# Minibinder designs against a bacterial SCP2 domain-containing protein

Target sequence: MFTRRYQRVIREGVLMQFFANTDELHEVMKELWARIGRDPDMSEKLLQSKLIVQFQYREPEGRVTVDCSDGKEMKVLTGKQSLKPVVEMSMKADVAHEFWLGKVNVPFAIVSGKIMARGPVAKALQLLPVIKPAFDIYPNVISQHKKVMA

Starting binder sequence: NEDLEELKEEVEEEFEESSPEEVSELLDELPVEEDPEFVDALDSGDYRRALRRFREIARRVLRRVRQ

The predicted pose of the binder on its target:
Amino acid sequence: MFTRRYQRVIREGVLMQFFANTDELHEVMKELWARIGRDPDMSEKLLQSKLIVQFQYREPEGRVTVDCSDGKEMKVLTGKQSLKPVVEMSMKADVAHEFWLGKVNVPFAIVSGKIMARGPVAKALQLLPVIKPAFDIYPNVISQHKKVMA
Amino acid sequence: NEDLEELKEEVEEEFEESSPEEVSELLDELPVEEDPEFVDALDSGDYRRALRRFREIARRVLRRVRQ
Repeated sequence: MFTRRYQRVIREGVLMQFFANTDELHEVMKELWARIGRDPDMSEKLLQSKLIVQFQYREPEGRVTVDCSDGKEMKVLTGKQSLKPVVEMSMKADVAHEFWLGKVNVPFAIVSGKIMARGPVAKALQLLPVIKPAFDIYPNVISQHKKVMA
Repeated sequence: NEDLEELKEEVEEEFEESSPEEVSELLDELPVEEDPEFVDALDSGDYRRALRRFREIARRVLRRVRQ
């Protein structure tokens, strides 16, 4: 029976957003960052930054905090946190989706207002080359997520 | 102060005649993360100055590529 899958397709055909709800967004992003954290080439340089970066999403609302502050373990937290981020990045969830597909130039997205950034943004931008391998990981994360939801 | 929306439109106009693939390649080549003026503007929250500098860098690179 395709009732729930059919309704999801119809809703996506009308919707202008990729993620149906906050839980889906958080599950995908948490899994993605977990895989980044297990990749020593990416995680080592991210941990050396010691940054706390918070992604604040809209449509749907979401919040993902990546905490590298101790330099040893990358902690990925979803939802509201009392932890104070050093860098804040605010965007529509669809912009984040396109970014992880490798379709977004972050400096241009910031200056054009698609991403609102606060804090030592230049230092965060220096880490963009480090996380490019995750662009090959992200399609697998969303594919496995959609298979489970089926 | 200048209208930020006008500056955004001016930057987008620099790329209007380029294909999406050409725009993606060009944007990857822009050395904006290394540019001291752009970095300072972003870190101080001066998006008008950052956008103006972004446009200057884009124009310089576009002239070089089109030669």

All structures and binding outcomes described here were computed, not measured.

## Design 1

Checked in silico, p.Lys8Arg/p.Leu27Met/p.Tyr47Gln/p.Leu51Ala looked like a binder upgrade. The binder settled into a different position. Its Arg8 lost the hold that lysine had on target Ser112, while Met27 kept leucine's contacts with target Asn105 and Phe108. Binder Tyr47 had rested against target Ile110 and hydrogen-bonded to the target backbone at Ala117; Gln47 bonded to the Ile110 backbone instead. Binder Ala51 only grazed target Val111, where leucine had made firm contact. Smaller side chains on helix 4 may have improved the seating, but no edit was isolated. All four were carried forward.

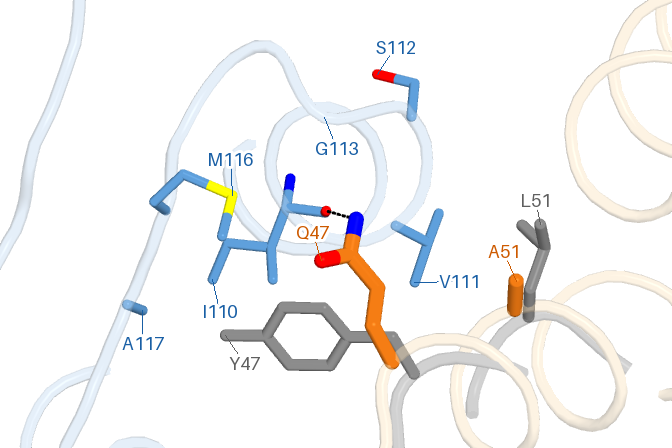
Edits p.Tyr47Gln/p.Leu51Ala near target Ile110, Val111 and Ala117, with old side chains gray, new ones orange and target residues blue. In every panel, a dashed line is a polar contact in that particular model; the discussion ignores those that don't recur across predictions.

## Design 2

The prediction for p.Leu4Phe/p.Val11Tyr/p.Val39Trp/p.Gln47Trp against the target was strongly unfavorable. No reliable complex emerged. Every edit put an aromatic ring in place of a smaller side chain facing the target, at Val111, Phe108, Ala122 and Ile110 respectively, so crowding was a plausible cause.

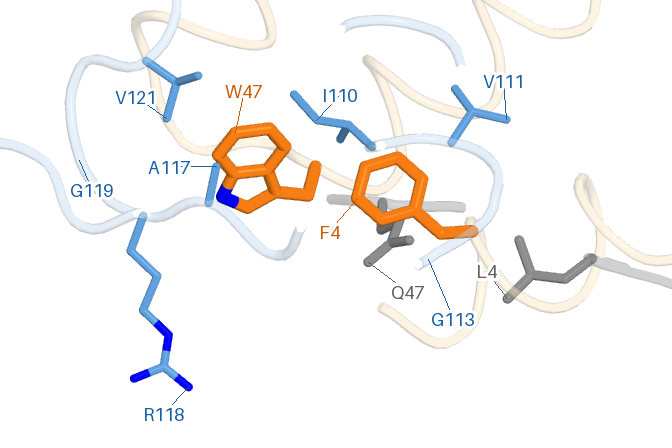
Edits p.Gln47Trp/p.Leu4Phe near target Ile110, Val111 and Ala117.

## Design 3

Introduced into the running best, p.Leu4Phe/p.Val39Leu/p.Leu42Ser/p.Phe54Tyr produced a predicted loss in binding. The binder's placement became uncertain. Its Phe54, on helix 4, had lain against target Pro107, Phe108 and Val111, a nonpolar patch where tyrosine's hydroxyl might lack a partner. Binder Ser42 also removed a leucine from the edge of target Ile110, Val121 and Leu125. The individual effects could not be separated.

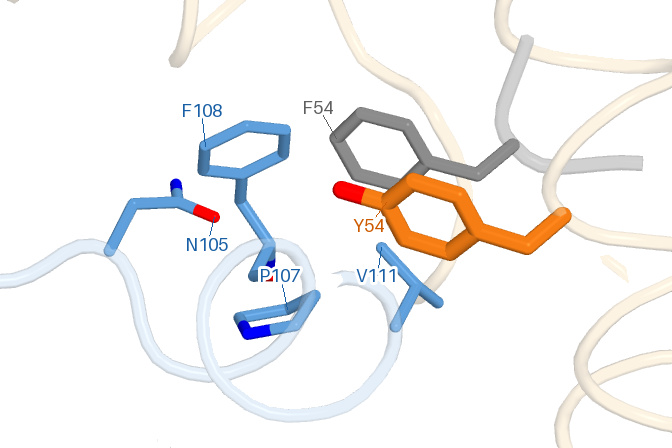
Edit p.Phe54Tyr, laid onto the earlier design's pose, near target Pro107, Phe108 and Val111.

## Design 4

When introduced into this binder, p.Met27Leu/p.Asp28Asn/p.Val39Glu/p.Asp43Ala was predicted to impair binding. The complex could not be modelled with confidence. Binder Asp43, on helix 3, had hydrogen-bonded to the target backbone at Val121 and Ala122, which an alanine side chain cannot do. Binder Glu39 put a charge where valine had met target Ala122, and the other edits altered residues bonded to target Asn105.

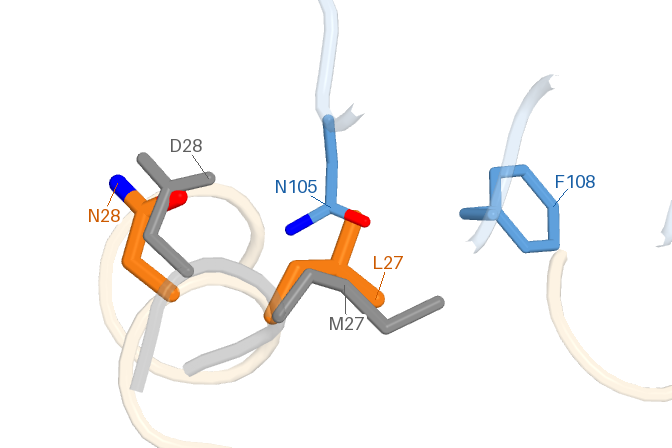
Edits p.Met27Leu/p.Asp28Asn near target Asn105 and Phe108.

## Design 5

Variant p.Glu34Ser was annotated as affinity-preserving in the prediction. Neither side chain at this binder loop position made lasting contact with the target, which probably explained the indifference. The edit was not kept.

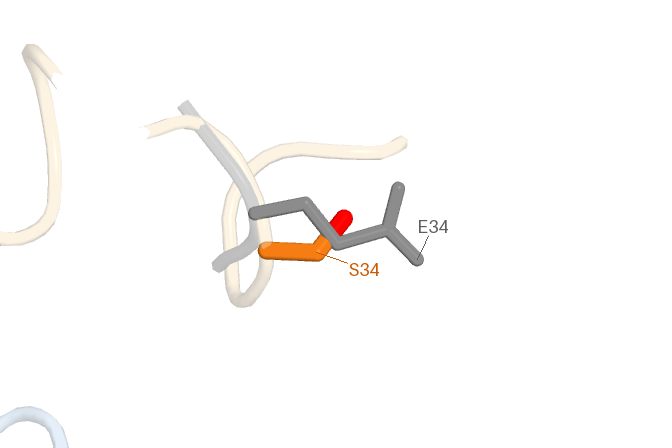
Edit p.Glu34Ser, with no target residue close enough to be drawn.

## Design 6

Checked in silico, p.Val39Leu looked like an upgrade. Like valine, the leucine on binder helix 3 sat against target Ala122. Nearby, binder Leu42 gained contact with target Val121, while binder Glu33 left target Leu125. The longer nonpolar side chain may have seated the helix more snugly. This design became the running best.

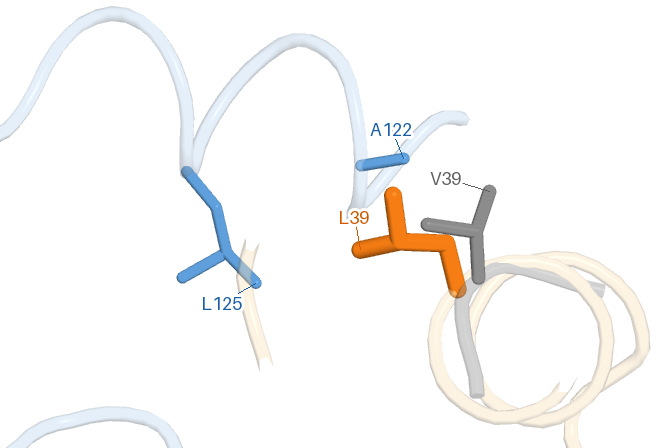
Edit p.Val39Leu near target Ala122 and Leu125.

## Design 7

For p.Phe54Ile against the target, the computed verdict was strongly unfavorable. This edit alone left the binder without a dependable placement. Its phenylalanine had spanned target Pro107, Phe108 and Val111, and the smaller, branched isoleucine probably could not cover that patch. Hydrophobicity alone did not seem sufficient.

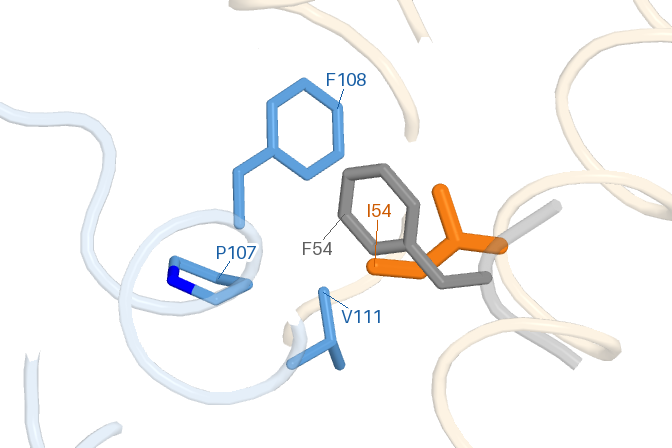
Edit p.Phe54Ile near target Pro107, Phe108 and Val111.

## Design 8

Introduced into the running best, p.Met27Trp/p.Phe38Leu/p.Leu39Val/p.Ala51Leu produced a large predicted loss in binding. No trustworthy interface remained to inspect. The binder gave up the Phe38 ring that had covered target Pro107 and Val111, and its favorable Leu39. It also gained bulk at position 27, facing target Asn105 and Phe108, and at 51, facing Val111. Any of these could have contributed.

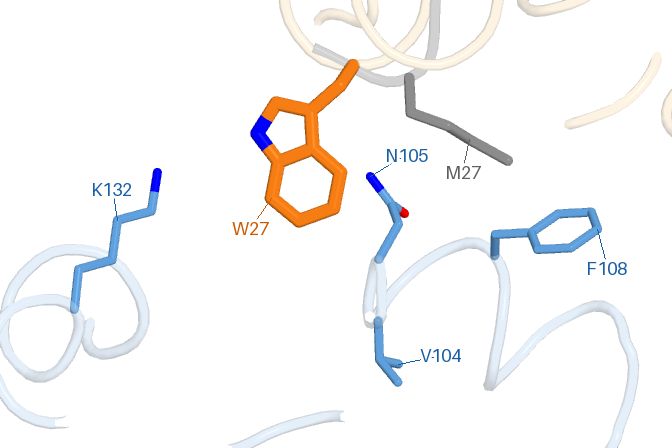
Edit p.Met27Trp, laid onto the earlier design's pose, near target Asn105 and Phe108.

## Design 9

When introduced into this binder, p.Val11Leu/p.Phe38Gln/p.Asp43Ser/p.Phe54Tyr was predicted to impair binding severely. The docking became unreliable. Both binder phenylalanines over target Pro107 and Val111 became more polar, and the aspartate bonded to the target's Val121 and Ala122 backbone was shortened. Both areas of contact were probably weakened together.

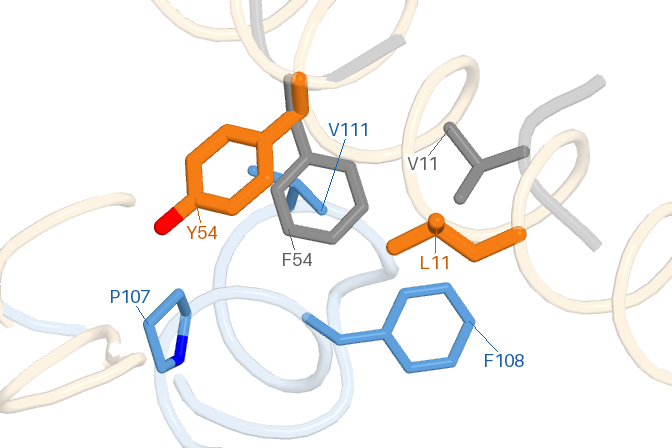
Edits p.Phe54Tyr/p.Val11Leu, laid onto the earlier design's pose, near target Pro107, Phe108 and Val111.

## Design 10

Variant p.Glu34Ser, now on the Leu39 background, was annotated as preserving predicted affinity. The binder loop residue again stayed clear of the target, and the running best was unchanged.

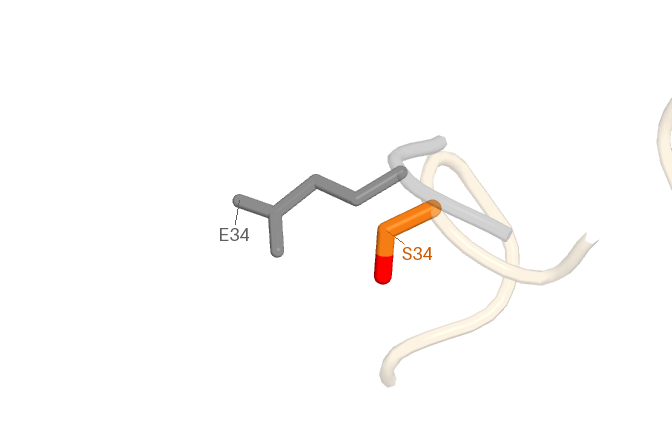
Edit p.Glu34Ser, with no target residue within drawing range.

## Design 11

Checked in silico, p.Arg8Glu/p.Glu25Arg/p.Met27Leu/p.Asp43Tyr looked like a major downgrade. The binder moved. Its Arg8 had by now formed a hydrogen bond to the target's Ser112 backbone; Glu8 instead leaned on Ser112 and made a salt bridge with target Lys114. Binder Leu27 stayed against target Asn105 and Phe108, and Arg25 made no lasting contact. Binder Tyr43 touched target Pro120 but lost the bonds to the Val121 and Ala122 backbone, which may have outweighed the new salt bridge.

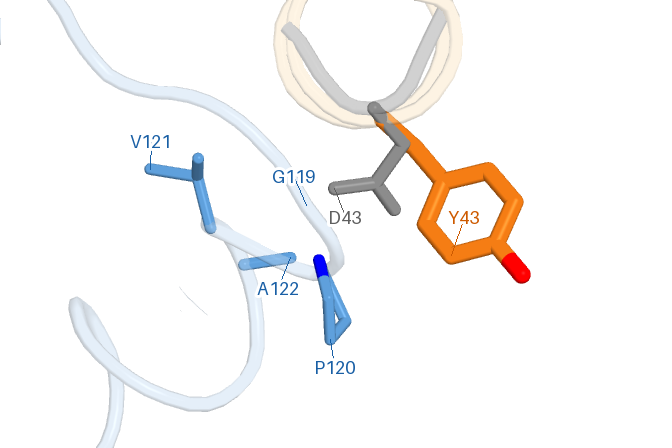
Edit p.Asp43Tyr near target Pro120, Val121 and Ala122.

## Design 12

Against the target, p.Met27Asn/p.Leu39Tyr/p.Leu42Lys/p.Ala50Ile was predicted to be highly unfavorable. No credible bound arrangement was found. Polar or charged groups replaced the binder's nonpolar contacts with target Phe108, Ala122 and Val121, and binder Ile50 added bulk beside target Val111. Poorer hydrophobic matching was a likely explanation.

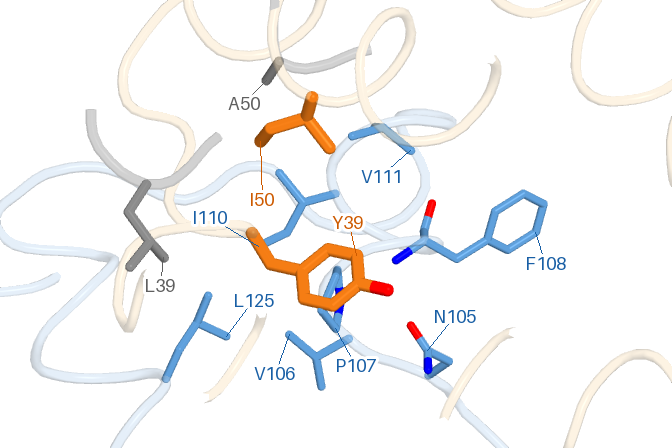
Edits p.Leu39Tyr/p.Ala50Ile, laid onto the earlier design's pose, near target Pro107, Ile110, Val111 and Leu125.

## Design 13

Introduced into the running best, p.Glu14Leu/p.Val23Ile/p.Pro31Gly/p.Glu34Ser produced a large predicted gain in binding. Only binder Ile23, on helix 2, contacted the target, reaching Met1 where valine had not. The binder also repositioned, so that on helix 1 its Arg8 met target Gly113, and its Glu12 met target Ser112 and formed a salt bridge with Lys114. Binder Leu14 and Gly31 may have helped indirectly by altering helix packing or loop flexibility; Ser34 alone had been neutral. Credit could not be assigned, and all four edits were carried forward.

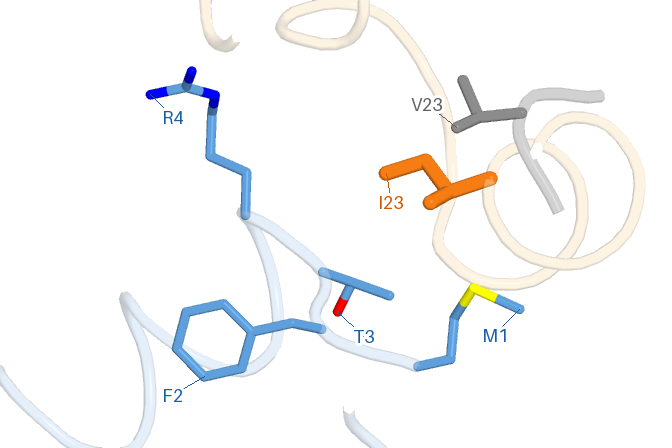
Edit p.Val23Ile near target Met1, Phe2, Thr3 and Arg4.

## Design 14

When introduced into this binder, p.Ala51Leu was predicted to impair binding sharply. The leucine pressed against target Val111, which alanine had only brushed, but the salt bridge from binder Glu12 to target Lys114 disappeared. The larger side chain may have acted as a wedge, adding a local contact at the expense of the wider fit.

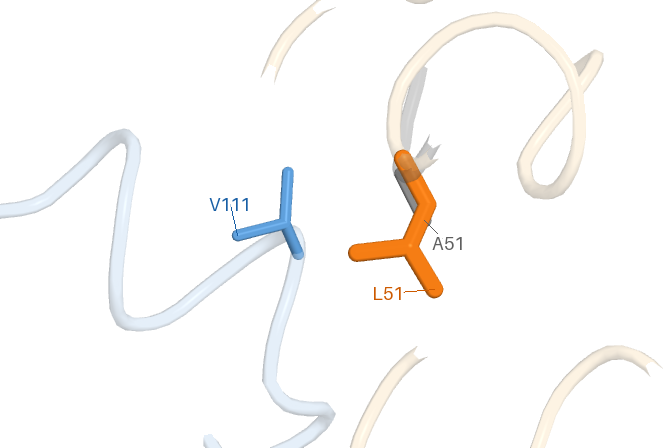
Edit p.Ala51Leu beside target Val111.

## Design 15

Variant p.Glu13Asp/p.Ser24Asn/p.Phe38Leu/p.Asp43His was annotated as strongly lowering predicted affinity. Its binding geometry was unresolved. Binder positions 13 and 24 had made little or no contact, so suspicion fell on the loss of the Phe38 ring over target Pro107 and Val111, and of the Asp43 carboxylate at the target's Val121 and Ala122 backbone.

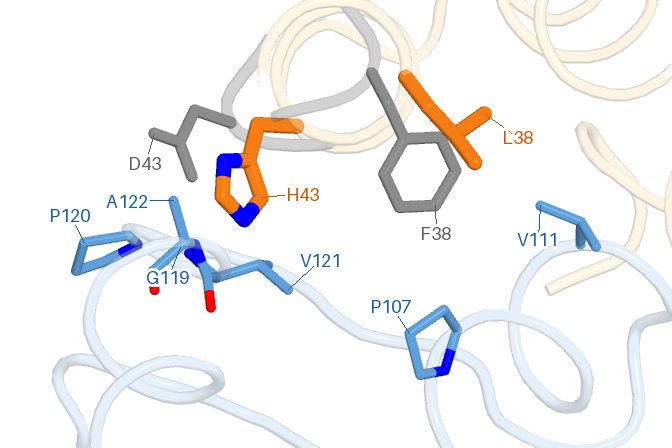
Edits p.Asp43His/p.Phe38Leu, laid onto the earlier design's pose, near target Pro107, Val111, Val121 and Ala122.

## Design 16

Checked in silico, p.Glu16Tyr/p.Pro20Ala/p.Asp43Glu/p.Ala50Leu looked like a substantial downgrade. Binder Glu43 kept the bonds to the target's Val121 and Ala122 backbone, though it no longer rested against Ala122. Binder Tyr16 lost glutamate's contact with target Arg4, and Ala20 stayed out of the interface. Binder Leu50 pressed on target Val111, and the repositioned binder lost contact between its Met27 and target Phe108. Bulk near Val111 may again have disturbed the fit.

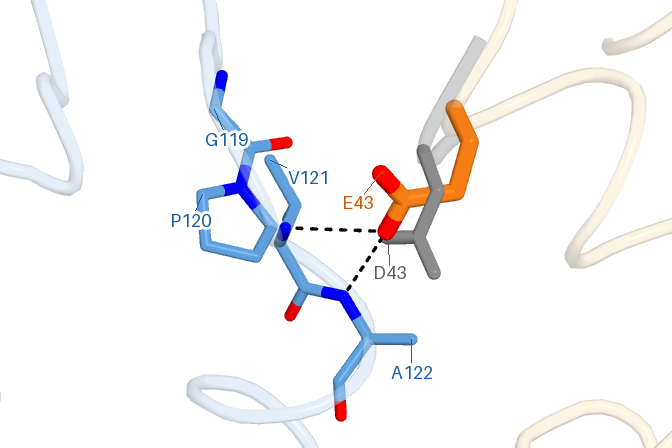
Edit p.Asp43Glu near target Pro120, Val121 and Ala122.

## Design 17

The prediction for p.Arg8Ser/p.Ser24Met/p.Leu39Phe/p.Gln47Tyr against the target was very unfavorable. The binder could not be placed reliably. Its Ser8 probably lacked arginine's reach to target Ser112 and Gly113, while the rings at binder positions 39 and 47 may have crowded target Ala122 and Met116.

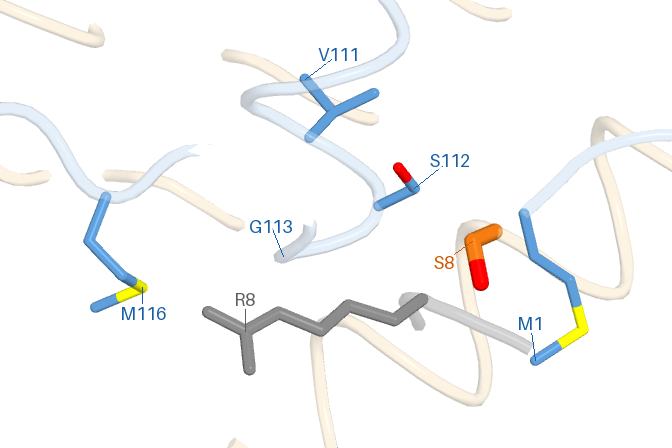
Edit p.Arg8Ser near target Ser112 and Gly113.

## Design 18

Introduced into the running best, p.Glu12Gln/p.Met27Ile/p.Asp43Ser/p.Ala51Leu produced a steep predicted loss in binding. The binder's neutral Gln12 had no salt bridge to target Lys114, its Ile27 no longer reached target Met1, and its Ser43 lost the bonds to the target's Val121 and Ala122 backbone. Binder Leu51, again against target Val111, had been very damaging alone, so the cost of the other edits remained unclear.

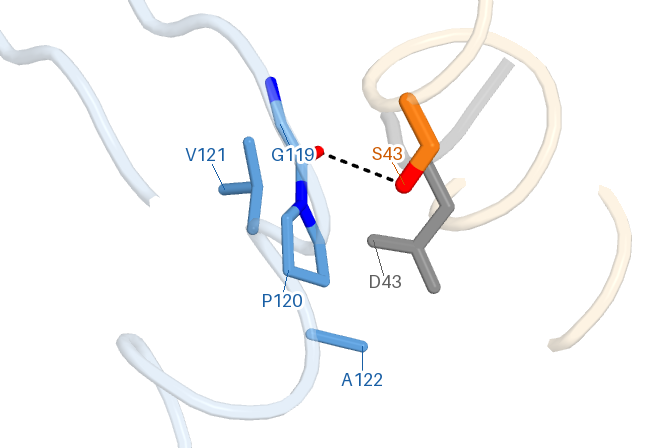
Edit p.Asp43Ser near target Gly119, Val121 and Ala122.

## Design 19

When introduced into this binder, p.Glu16Asn/p.Pro20Val/p.Leu39Ile/p.Phe54Leu was predicted to impair binding greatly. Binder Ile39 and Leu54 kept their predecessors' target partners, and Val20 gained target Lys103 and Val104. However, binder Asn16 lost target Arg4, and the binder moved, separating its Glu12 from target Ser112 and Lys114. Leucine may have touched the Pro107, Phe108 and Val111 patch without filling it as the ring had.

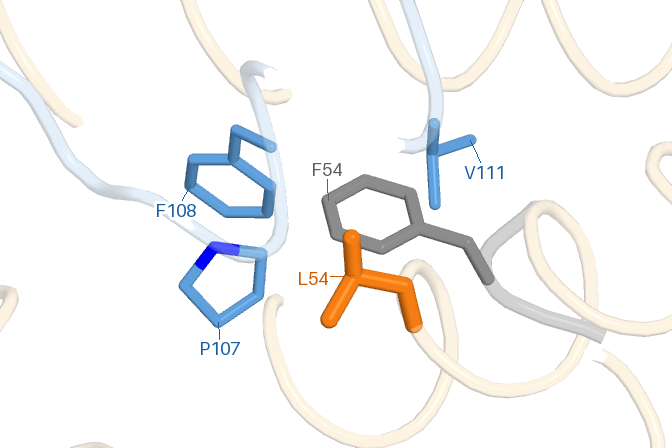
Edit p.Phe54Leu near target Pro107, Phe108 and Val111.

## What the predictions favored

Design 13 was the best overall, with a confidently modelled interface and far better predicted binding than the starting binder.

Final binder sequence: NEDLEELREEVEELFEESSPEEISELMDELGVESDPEFLDALDSGDQRRAARRFREIARRVLRRVRQ

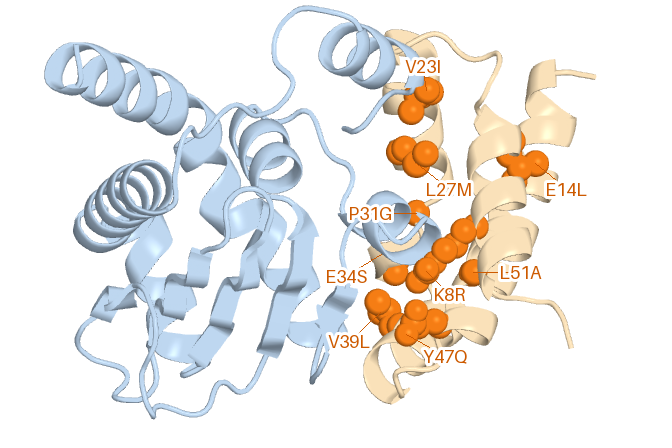
The final complex, with the target pale blue, the binder pale orange and side chains that differ from the start as orange spheres.

The predictions favored aromatic cover for the target's Pro107, Phe108 and Val111 patch, supplied by binder Phe54 and Phe38. The evidence was firmest for Phe54, since Phe38 was only changed alongside other edits. Beside target Val111, they favored a small residue at binder position 51, and possibly at 50.

At target Val121 and Ala122, the preferred binder had Leu39 and Leu42 for nonpolar contact and Asp43 for hydrogen bonds to the backbone. Leucine beat valine at 39 in a direct comparison. Every design that replaced Asp43 fared worse, though each carried other edits.

Around the rim, the best model placed binder Ile23 and Met27 against target Met1, with Met27 also meeting Asn105 and Phe108. Binder Arg8 and Gln47 reached target Gly113 and Met116, and acidic Glu12 and Glu16 faced target Lys114 and Arg4. These roles were not tested singly.

The predictions argued against extra bulk near target Val111 and against giving up the binder's Phe54 ring. More tentatively, they disfavored polar replacements for nonpolar contacts and new aromatics at binder positions 39 and 47. An added contact was no assurance of better predicted binding when the surrounding fit suffered.